# Mutating a nanobody against a Brucella NTF2 family protein

The target is a nuclear transport factor 2 family protein from Brucella, possibly a single domain of it. All structures and outcomes here are computed predictions, not laboratory measurements.

Target sequence: MNVETFLQADRLRHDAFIAGDTDVLNRLMADECLYIHTTGNIDRKDELINKIASRALIYHAIENSVDHAILYENNTAIIAGRLRMSLERTGIPAAVHIRYCCAWKHDTTGPQMISWQSTPLAAS

Starting nanobody: QVQLQESGGGLVQAGGSLRLSCAASGSRIIDDFVGWYRQAPGKQREFVAISMEGKTNYAGSVKGRFTISRDNAKNTVYLQMNSLEPEDTAVYYCNVFVSNSQYWGQGTQVTVSA

Predicted structure:
């Protein structure tokens, strides 16, 4: 297992957010996933996917810069980087600029994200 | 303070074309998300297009017909609208996020006749 497997899965996850592709999101997110938004609230997997499916949360564009990717035991990765995103929360447009850290596992079904956390960056 | 001024709206026959412009002042918008939204009478404002760093995305209803672009030297954003249909009739608003602050223009009316 190499780190590129996880980086590719993360790119697919971002694309699925933008497309609203909940089938892909169900495959790429672990059932135990904890998704911490830049606003500080935590969504579990089903809560996040329901927001995307209902269009309460819509992503229009994501720019990702990966800064670090660390592989453990050939089946676990930590990825950290920076995102700039354009989105809508319940019909209200927003843009965010964040530092993120996420963790991935890989089992017999493939890579699955188990955590996401983000911290707002100063405007730049 | 960022200010946005839209222009280029008007009346056009179905199948026709228009180019909208949004001139920004008060700040450079080179590295920011810039986009277009529209609002038809009695409806909620809806997303049309967005651009950042050479990446673009469009609402499904306008994909292939509308093109967002920008001229950084003129600090201006454009929306080229081709193959217009009556359903495209709306007030079109320019939207920019600068330093995580959101700015809107006053809007320009586009009316597409059958």

Numbering runs sequentially along each chain, without an antibody scheme. The nanobody sits across the target's strands. In CDR1, Asp31 makes a backbone hydrogen bond to target Arg84, and Phe33 rests on target Arg84, Met85 and Ser86. In CDR2, Asn57 bonds to the backbone of target His60, while Glu53 lies near the like-charged target Glu63. CDR3's Phe97 covers target Pro93, Ala94 and Ala95. From the framework, Phe47 meets target His60, and Tyr37 and Trp104 meet target Pro93.

Each step mutates the binder's parent sequence, the best design so far, and is compared with it.

## Step 1. Phe33→Val and Phe97→Trp

What is the impact of Phe33→Val in CDR1 and Phe97→Trp in CDR3?

Result: Predicted binding strength is about the same. Valine only grazes target Arg84 and Ser86, and tryptophan keeps target Ala94 and Ala95 but loses Pro93. New packing by binder Ile50 and Met52 may compensate. The parent stays.

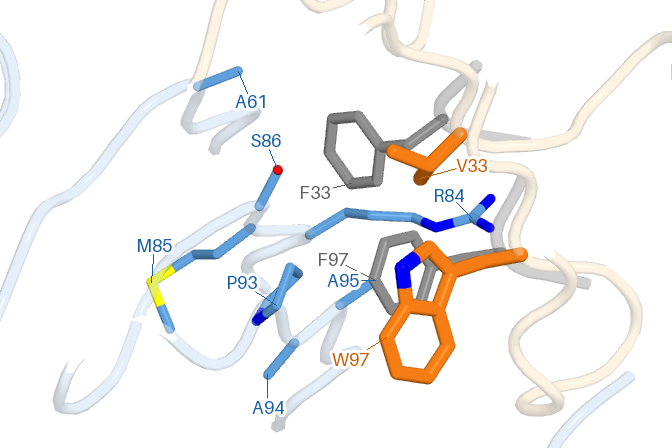
Phe33→Val and Phe97→Trp near target Arg84–Ser86 and Pro93–Ala95, with old side chains gray, new ones orange and target residues blue. In every panel, a dashed line is a polar contact in that particular model; only those that persist from model to model count as bonds in the text.

## Step 2. Asn57→Asp and Asn100→Ala

Do Asn57→Asp in CDR2 and Asn100→Ala in CDR3 favor or disfavor binding?

Result: They strongly disfavor predicted binding and are dropped. Binder Asn57 bonds to target His60's backbone in the parent, and Asn100 lightly touches target Ala95–His97 and Leu121. Aspartate lacks asparagine's donor group, which could matter, but the variant cannot be placed reliably and neither mutation is isolated.

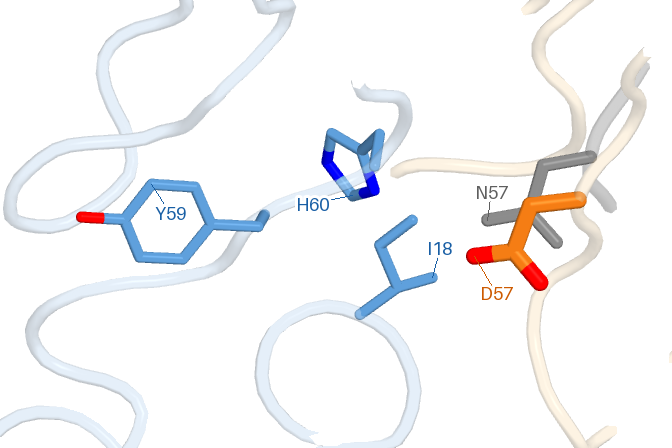
Asn57→Asp near target Ile18, Tyr59 and His60.

## Step 3. Lys55→Leu and Gln102→Leu

Do Lys55→Leu in CDR2 and Gln102→Leu in CDR3 sacrifice binding strength?

Result: No, predicted strength is preserved. Glancing contacts become closer ones, with Leu55 against target Ala61 and Glu63, and Leu102 against target Pro93. The extra nonpolar packing brings no clear benefit, so the parent stays.

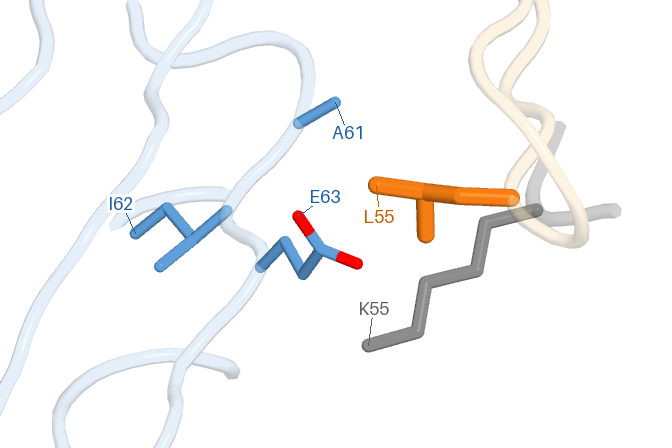
Lys55→Leu beside target Ala61, Ile62 and Glu63.

## Step 4. Lys55→Leu and Asn100→Arg

Does pairing Lys55→Leu with Asn100→Arg cost us anything?

Result: No cost; predicted binding holds. Leu55 again meets target Ala61 and Glu63. The long arginine trades asparagine's light contacts around target His97 for Ala123, near the target's C-terminus. Asparagine seems dispensable here in this parent, which is retained.

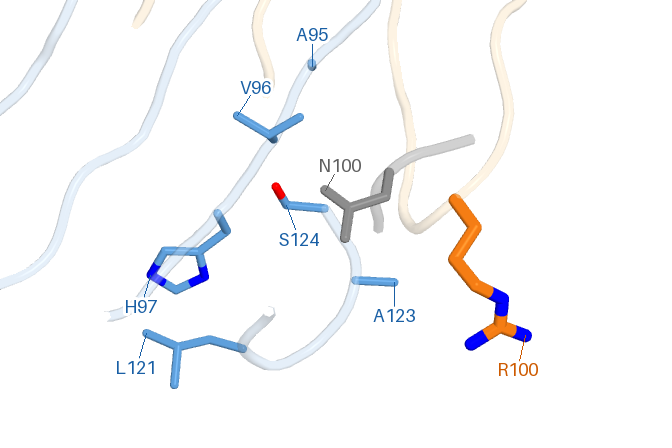
Asn100→Arg near target His97, Leu121 and Ala123.

## Step 5. Ser99→Phe

I'm considering ordering the CDR3 variant Ser99→Phe. Does it bind better or worse than the parent?

Result: Neither, it is predicted to be about the same. Serine just brushes target Ala123, whereas the ring lies against target His97 and Leu121–Ala123. Covering this end of the target apparently adds little, and the parent stays.

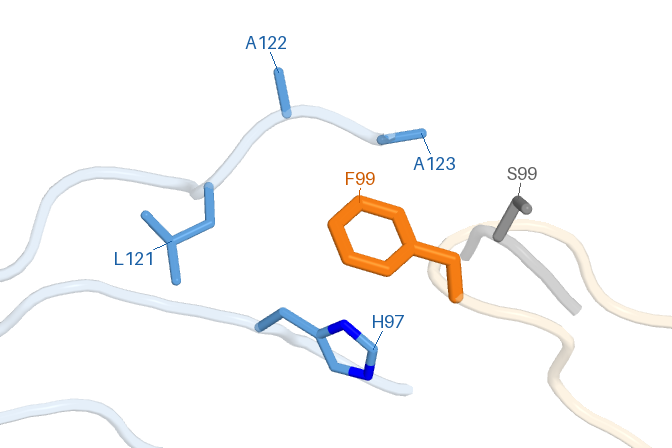
Ser99→Phe beside target His97 and Leu121–Ala123.

## Step 6. Phe97→Ser and Ser99→Gly

What is the impact of Phe97→Ser and Ser99→Gly, both in CDR3?

Result: Predicted binding strength increases. Ser97 gives up the ring's packing on target Pro93–Ala95, and Gly99 skims target Ala95–His97 instead of Ala123. Meanwhile, binder Phe33 gains target Glu63, and binder Ile50 and Met52 gain target Ala61. A slimmer loop may let the nanobody settle better, though neither mutation can take sole credit. This becomes the parent sequence.

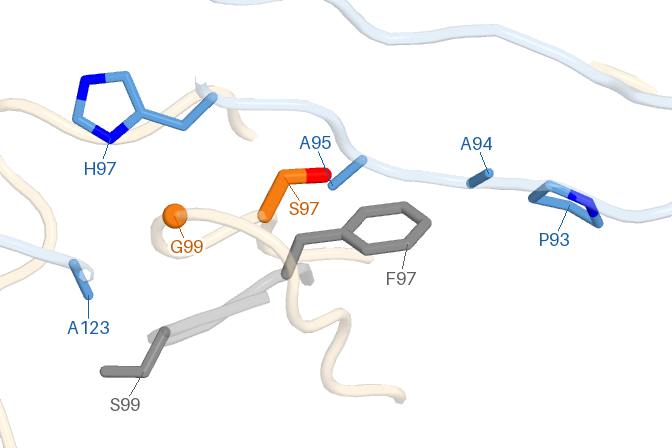
Phe97→Ser and Ser99→Gly near target Pro93–Ala95, His97 and Ala123.

## Step 7. Ser101→Asp

Does Ser101→Asp in CDR3 favor or disfavor binding?

Result: It does neither in the prediction. Both side chains only graze target Ala95, so the added charge has no evident partner. The parent stays.

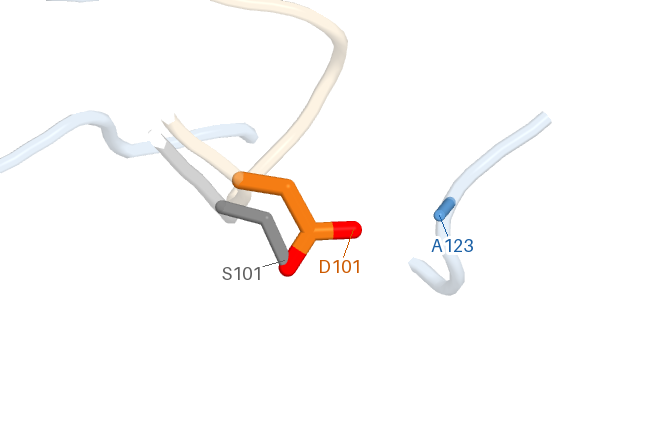
Ser101→Asp with target Ala123.

## Step 8. Phe33→Trp and Gly99→His

Do Phe33→Trp and Gly99→His sacrifice binding strength?

Result: Yes, predicted strength falls, and both are dropped. Tryptophan adds a hydrogen bond to target Met85's backbone but loses target Glu63, while histidine reaches target Ala123. Binder Ile50 and Met52 shift off target Ala61, and binder Asn100 loses a bond to target His97's backbone. The added bulk may disturb the fit.

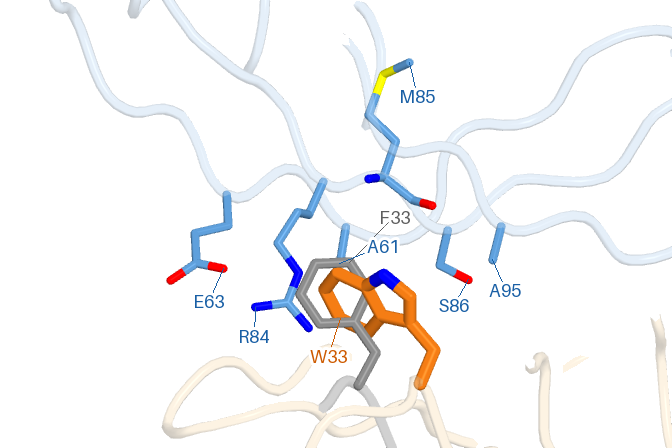
Phe33→Trp near target Ala61, Glu63 and Arg84–Ser86.

## Step 9. Glu53→Thr and Ser101→Asp

Do Glu53→Thr in CDR2 and Ser101→Asp in CDR3 cost us anything?

Result: No, they gain predicted binding. Threonine hydrogen-bonds to target Glu63, which glutamate hardly touches, while Asp101 still only grazes target Ala95. Since Ser101→Asp alone is neutral, the gain probably comes from replacing a like charge with a hydroxyl donor. Both mutations enter the parent sequence.

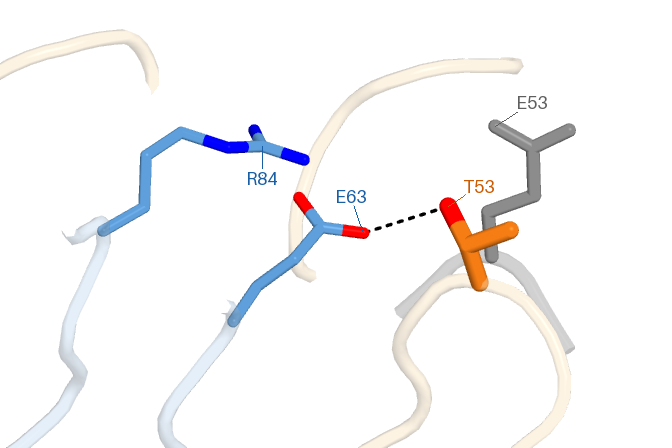
Glu53→Thr near target Glu63 and Arg84.

## Step 10. Asp32→Thr and Gly99→Thr

Would a variant with Asp32→Thr in CDR1 and Gly99→Thr in CDR3 bind better or worse?

Result: Worse; predicted binding drops. Binder position 32 stays in faint contact with target Arg84 but loses its complementary charge. Thr99 meets target Ala123 rather than Ala95–His97, as histidine does in step 8. Glycine may suit this loop better, but both replacements come with another mutation. The parent stays.

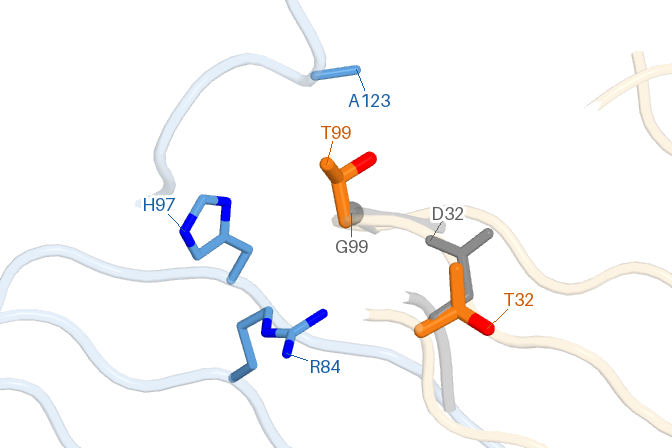
Gly99→Thr and Asp32→Thr with target Arg84, His97 and Ala123.

## Step 11. Ser97→Gln

Does Ser97→Gln in CDR3 bind better or worse, or is it unchanged?

Result: Predicted binding strength increases. Serine scarcely reaches target Ala95, whereas glutamine lies against target Ser86 and Ala95 and hydrogen-bonds to Ser86 and the Met85 backbone. Binder Phe33 loses target Ser86, but binder Gln102 gains a bond to target Pro93's backbone. Glutamine seems to combine the reach and polarity that the other residues tried here do not. This is the new parent sequence.

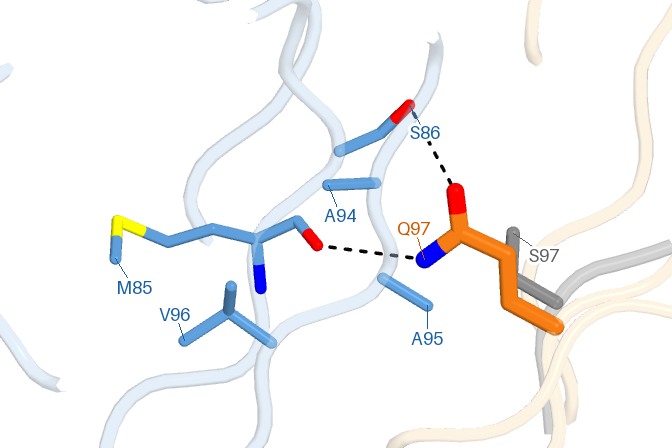
Ser97→Gln among target Met85, Ser86 and Ala94–Val96.

## Step 12. Gly54→Thr and Val98→Ile

Do Gly54→Thr in CDR2 and Val98→Ile in CDR3 favor or disfavor binding?

Result: Neither, by prediction. The original residues make no lasting target contact. Threonine merely brushes target Glu63, and isoleucine stays clear of the target. The parent stays.

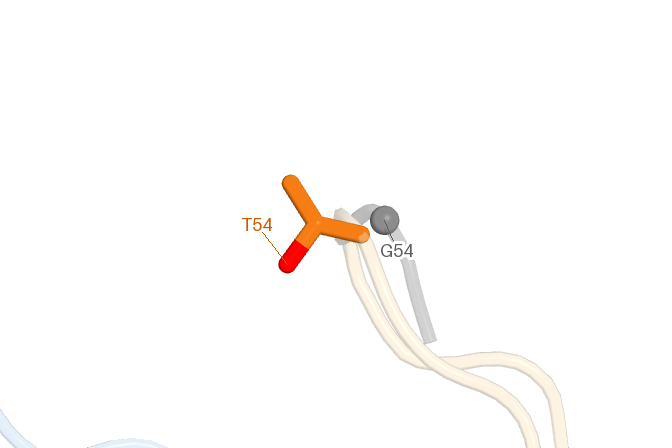
Gly54→Thr, with no target residue close enough to draw.

## Step 13. Phe33→Leu and Ile50→Phe

Do Phe33→Leu in CDR1 and Ile50→Phe in CDR2 sacrifice binding strength?

Result: Yes, predicted strength is sacrificed. Leu33 loses target Ala61, Phe50 trades target His60 for Ser86, and binder Gln102 comes off target Ala94 and Ala95. Binder Lys55 gains a salt bridge to target Asp15, and Thr53 a backbone bond to target Glu63, but these apparently cannot offset the altered packing. The parent stays.

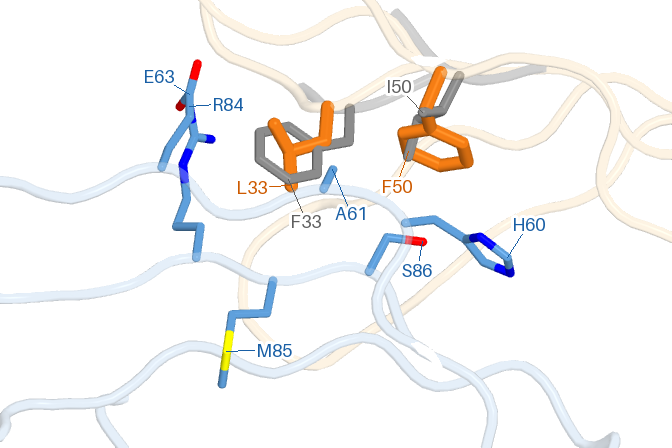
Phe33→Leu and Ile50→Phe near target His60, Ala61, Glu63 and Arg84–Ser86.

## Step 14. Phe33→Ile and Asn100→Phe

Do Phe33→Ile and Asn100→Phe cost us anything?

Result: Yes, predicted binding falls sharply, and both are dropped. Ile33 keeps target Arg84 but loses Ala61, Glu63 and Met85. Phe100 rests on target Val96, His97 and Pro120, but its ring cannot replace asparagine's bonds to the backbone of target His97 and Leu121. Binder Gln97 also loses its bond to target Met85. Either mutation could be responsible.

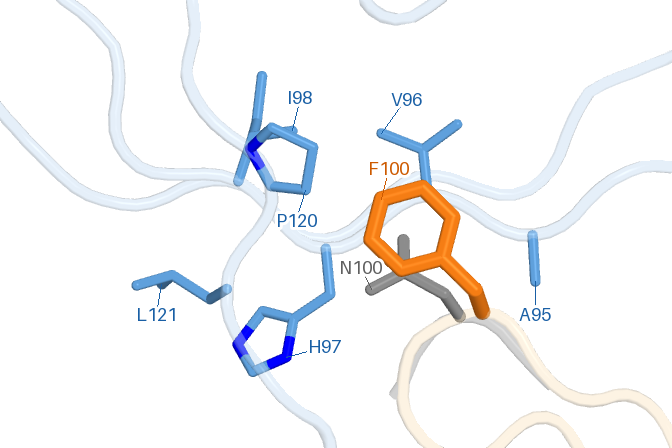
Asn100→Phe near target Val96, His97, Pro120 and Leu121.

## Step 15. Val98→Ile

If I order Val98→Ile alone, should I expect better or worse binding?

Result: Neither; expect about the same. Neither side chain holds a contact with the target, consistent with step 12. The parent stays.

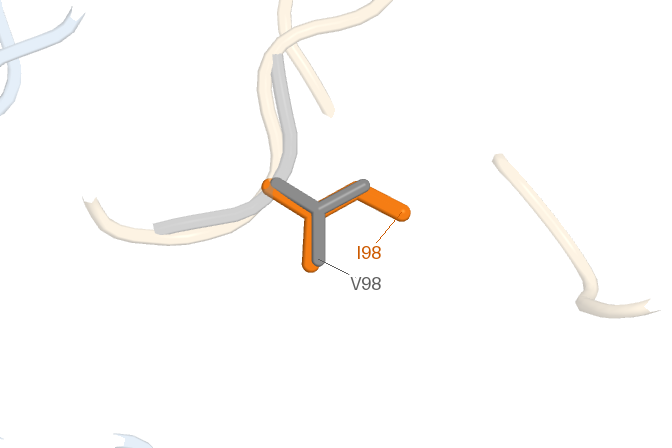
Val98→Ile, with no target residue close enough to draw.

## Step 16. Arg28→Ser and Asp31→Gly

What is the impact of Arg28→Ser and Asp31→Gly, both in CDR1?

Result: Predicted binding strength is essentially unaffected. Binder position 28 has no persistent target contact either way. Gly31 keeps the bond to target Arg84, which uses the binder's backbone and needs no side chain. The parent stays.

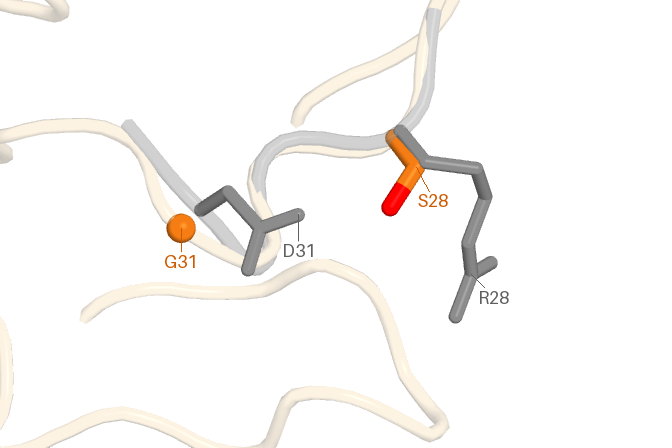
Asp31→Gly and Arg28→Ser, with no target residue close enough to draw.

## The final design

The best design comes from step 11 and carries Glu53→Thr, Phe97→Gln, Ser99→Gly and Ser101→Asp. It is predicted to bind far better than the start, with a confidently modelled interface.

Final sequence: QVQLQESGGGLVQAGGSLRLSCAASGSRIIDDFVGWYRQAPGKQREFVAISMTGKTNYAGSVKGRFTISRDNAKNTVYLQMNSLEPEDTAVYYCNVQVGNDQYWGQGTQVTVSA

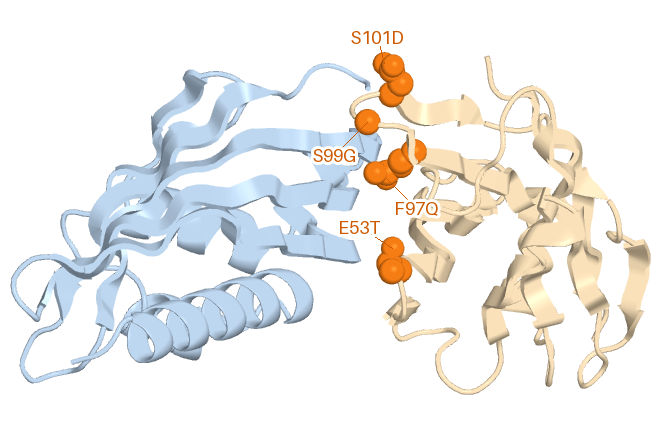
The final complex, with the target pale blue, the binder pale orange and side chains that differ from the start as orange spheres.

## What does this target want from a binder?

The predictions favor well-placed hydrogen bonds along the target's strands. Their clearest preferences are a long, neutral amide at binder position 97, reaching target Met85 and Ser86, and a small hydroxyl donor at 53, facing target Glu63. Binder Asn57, Asn100 and Gln102 add bonds to the target backbone, though none is tested alone.

The favored packing puts binder Phe33 across target Ala61, Glu63, Arg84 and Met85, with binder Phe47, Ile50 and Met52 around target His60 and Ala61. Binder Tyr37 and Trp104 rest on target Pro93. Glycine appears to suit binder position 99, while 28, 31, 98 and 101 tolerate the substitutions tried.

The predictions argue against a negative charge facing target Glu63 and give no reward for reaching target Ala123. On the less certain evidence of paired mutations, they also discourage replacing binder Phe33 or Gly99 once CDR3 is slimmed, or giving up the backbone-binding asparagines.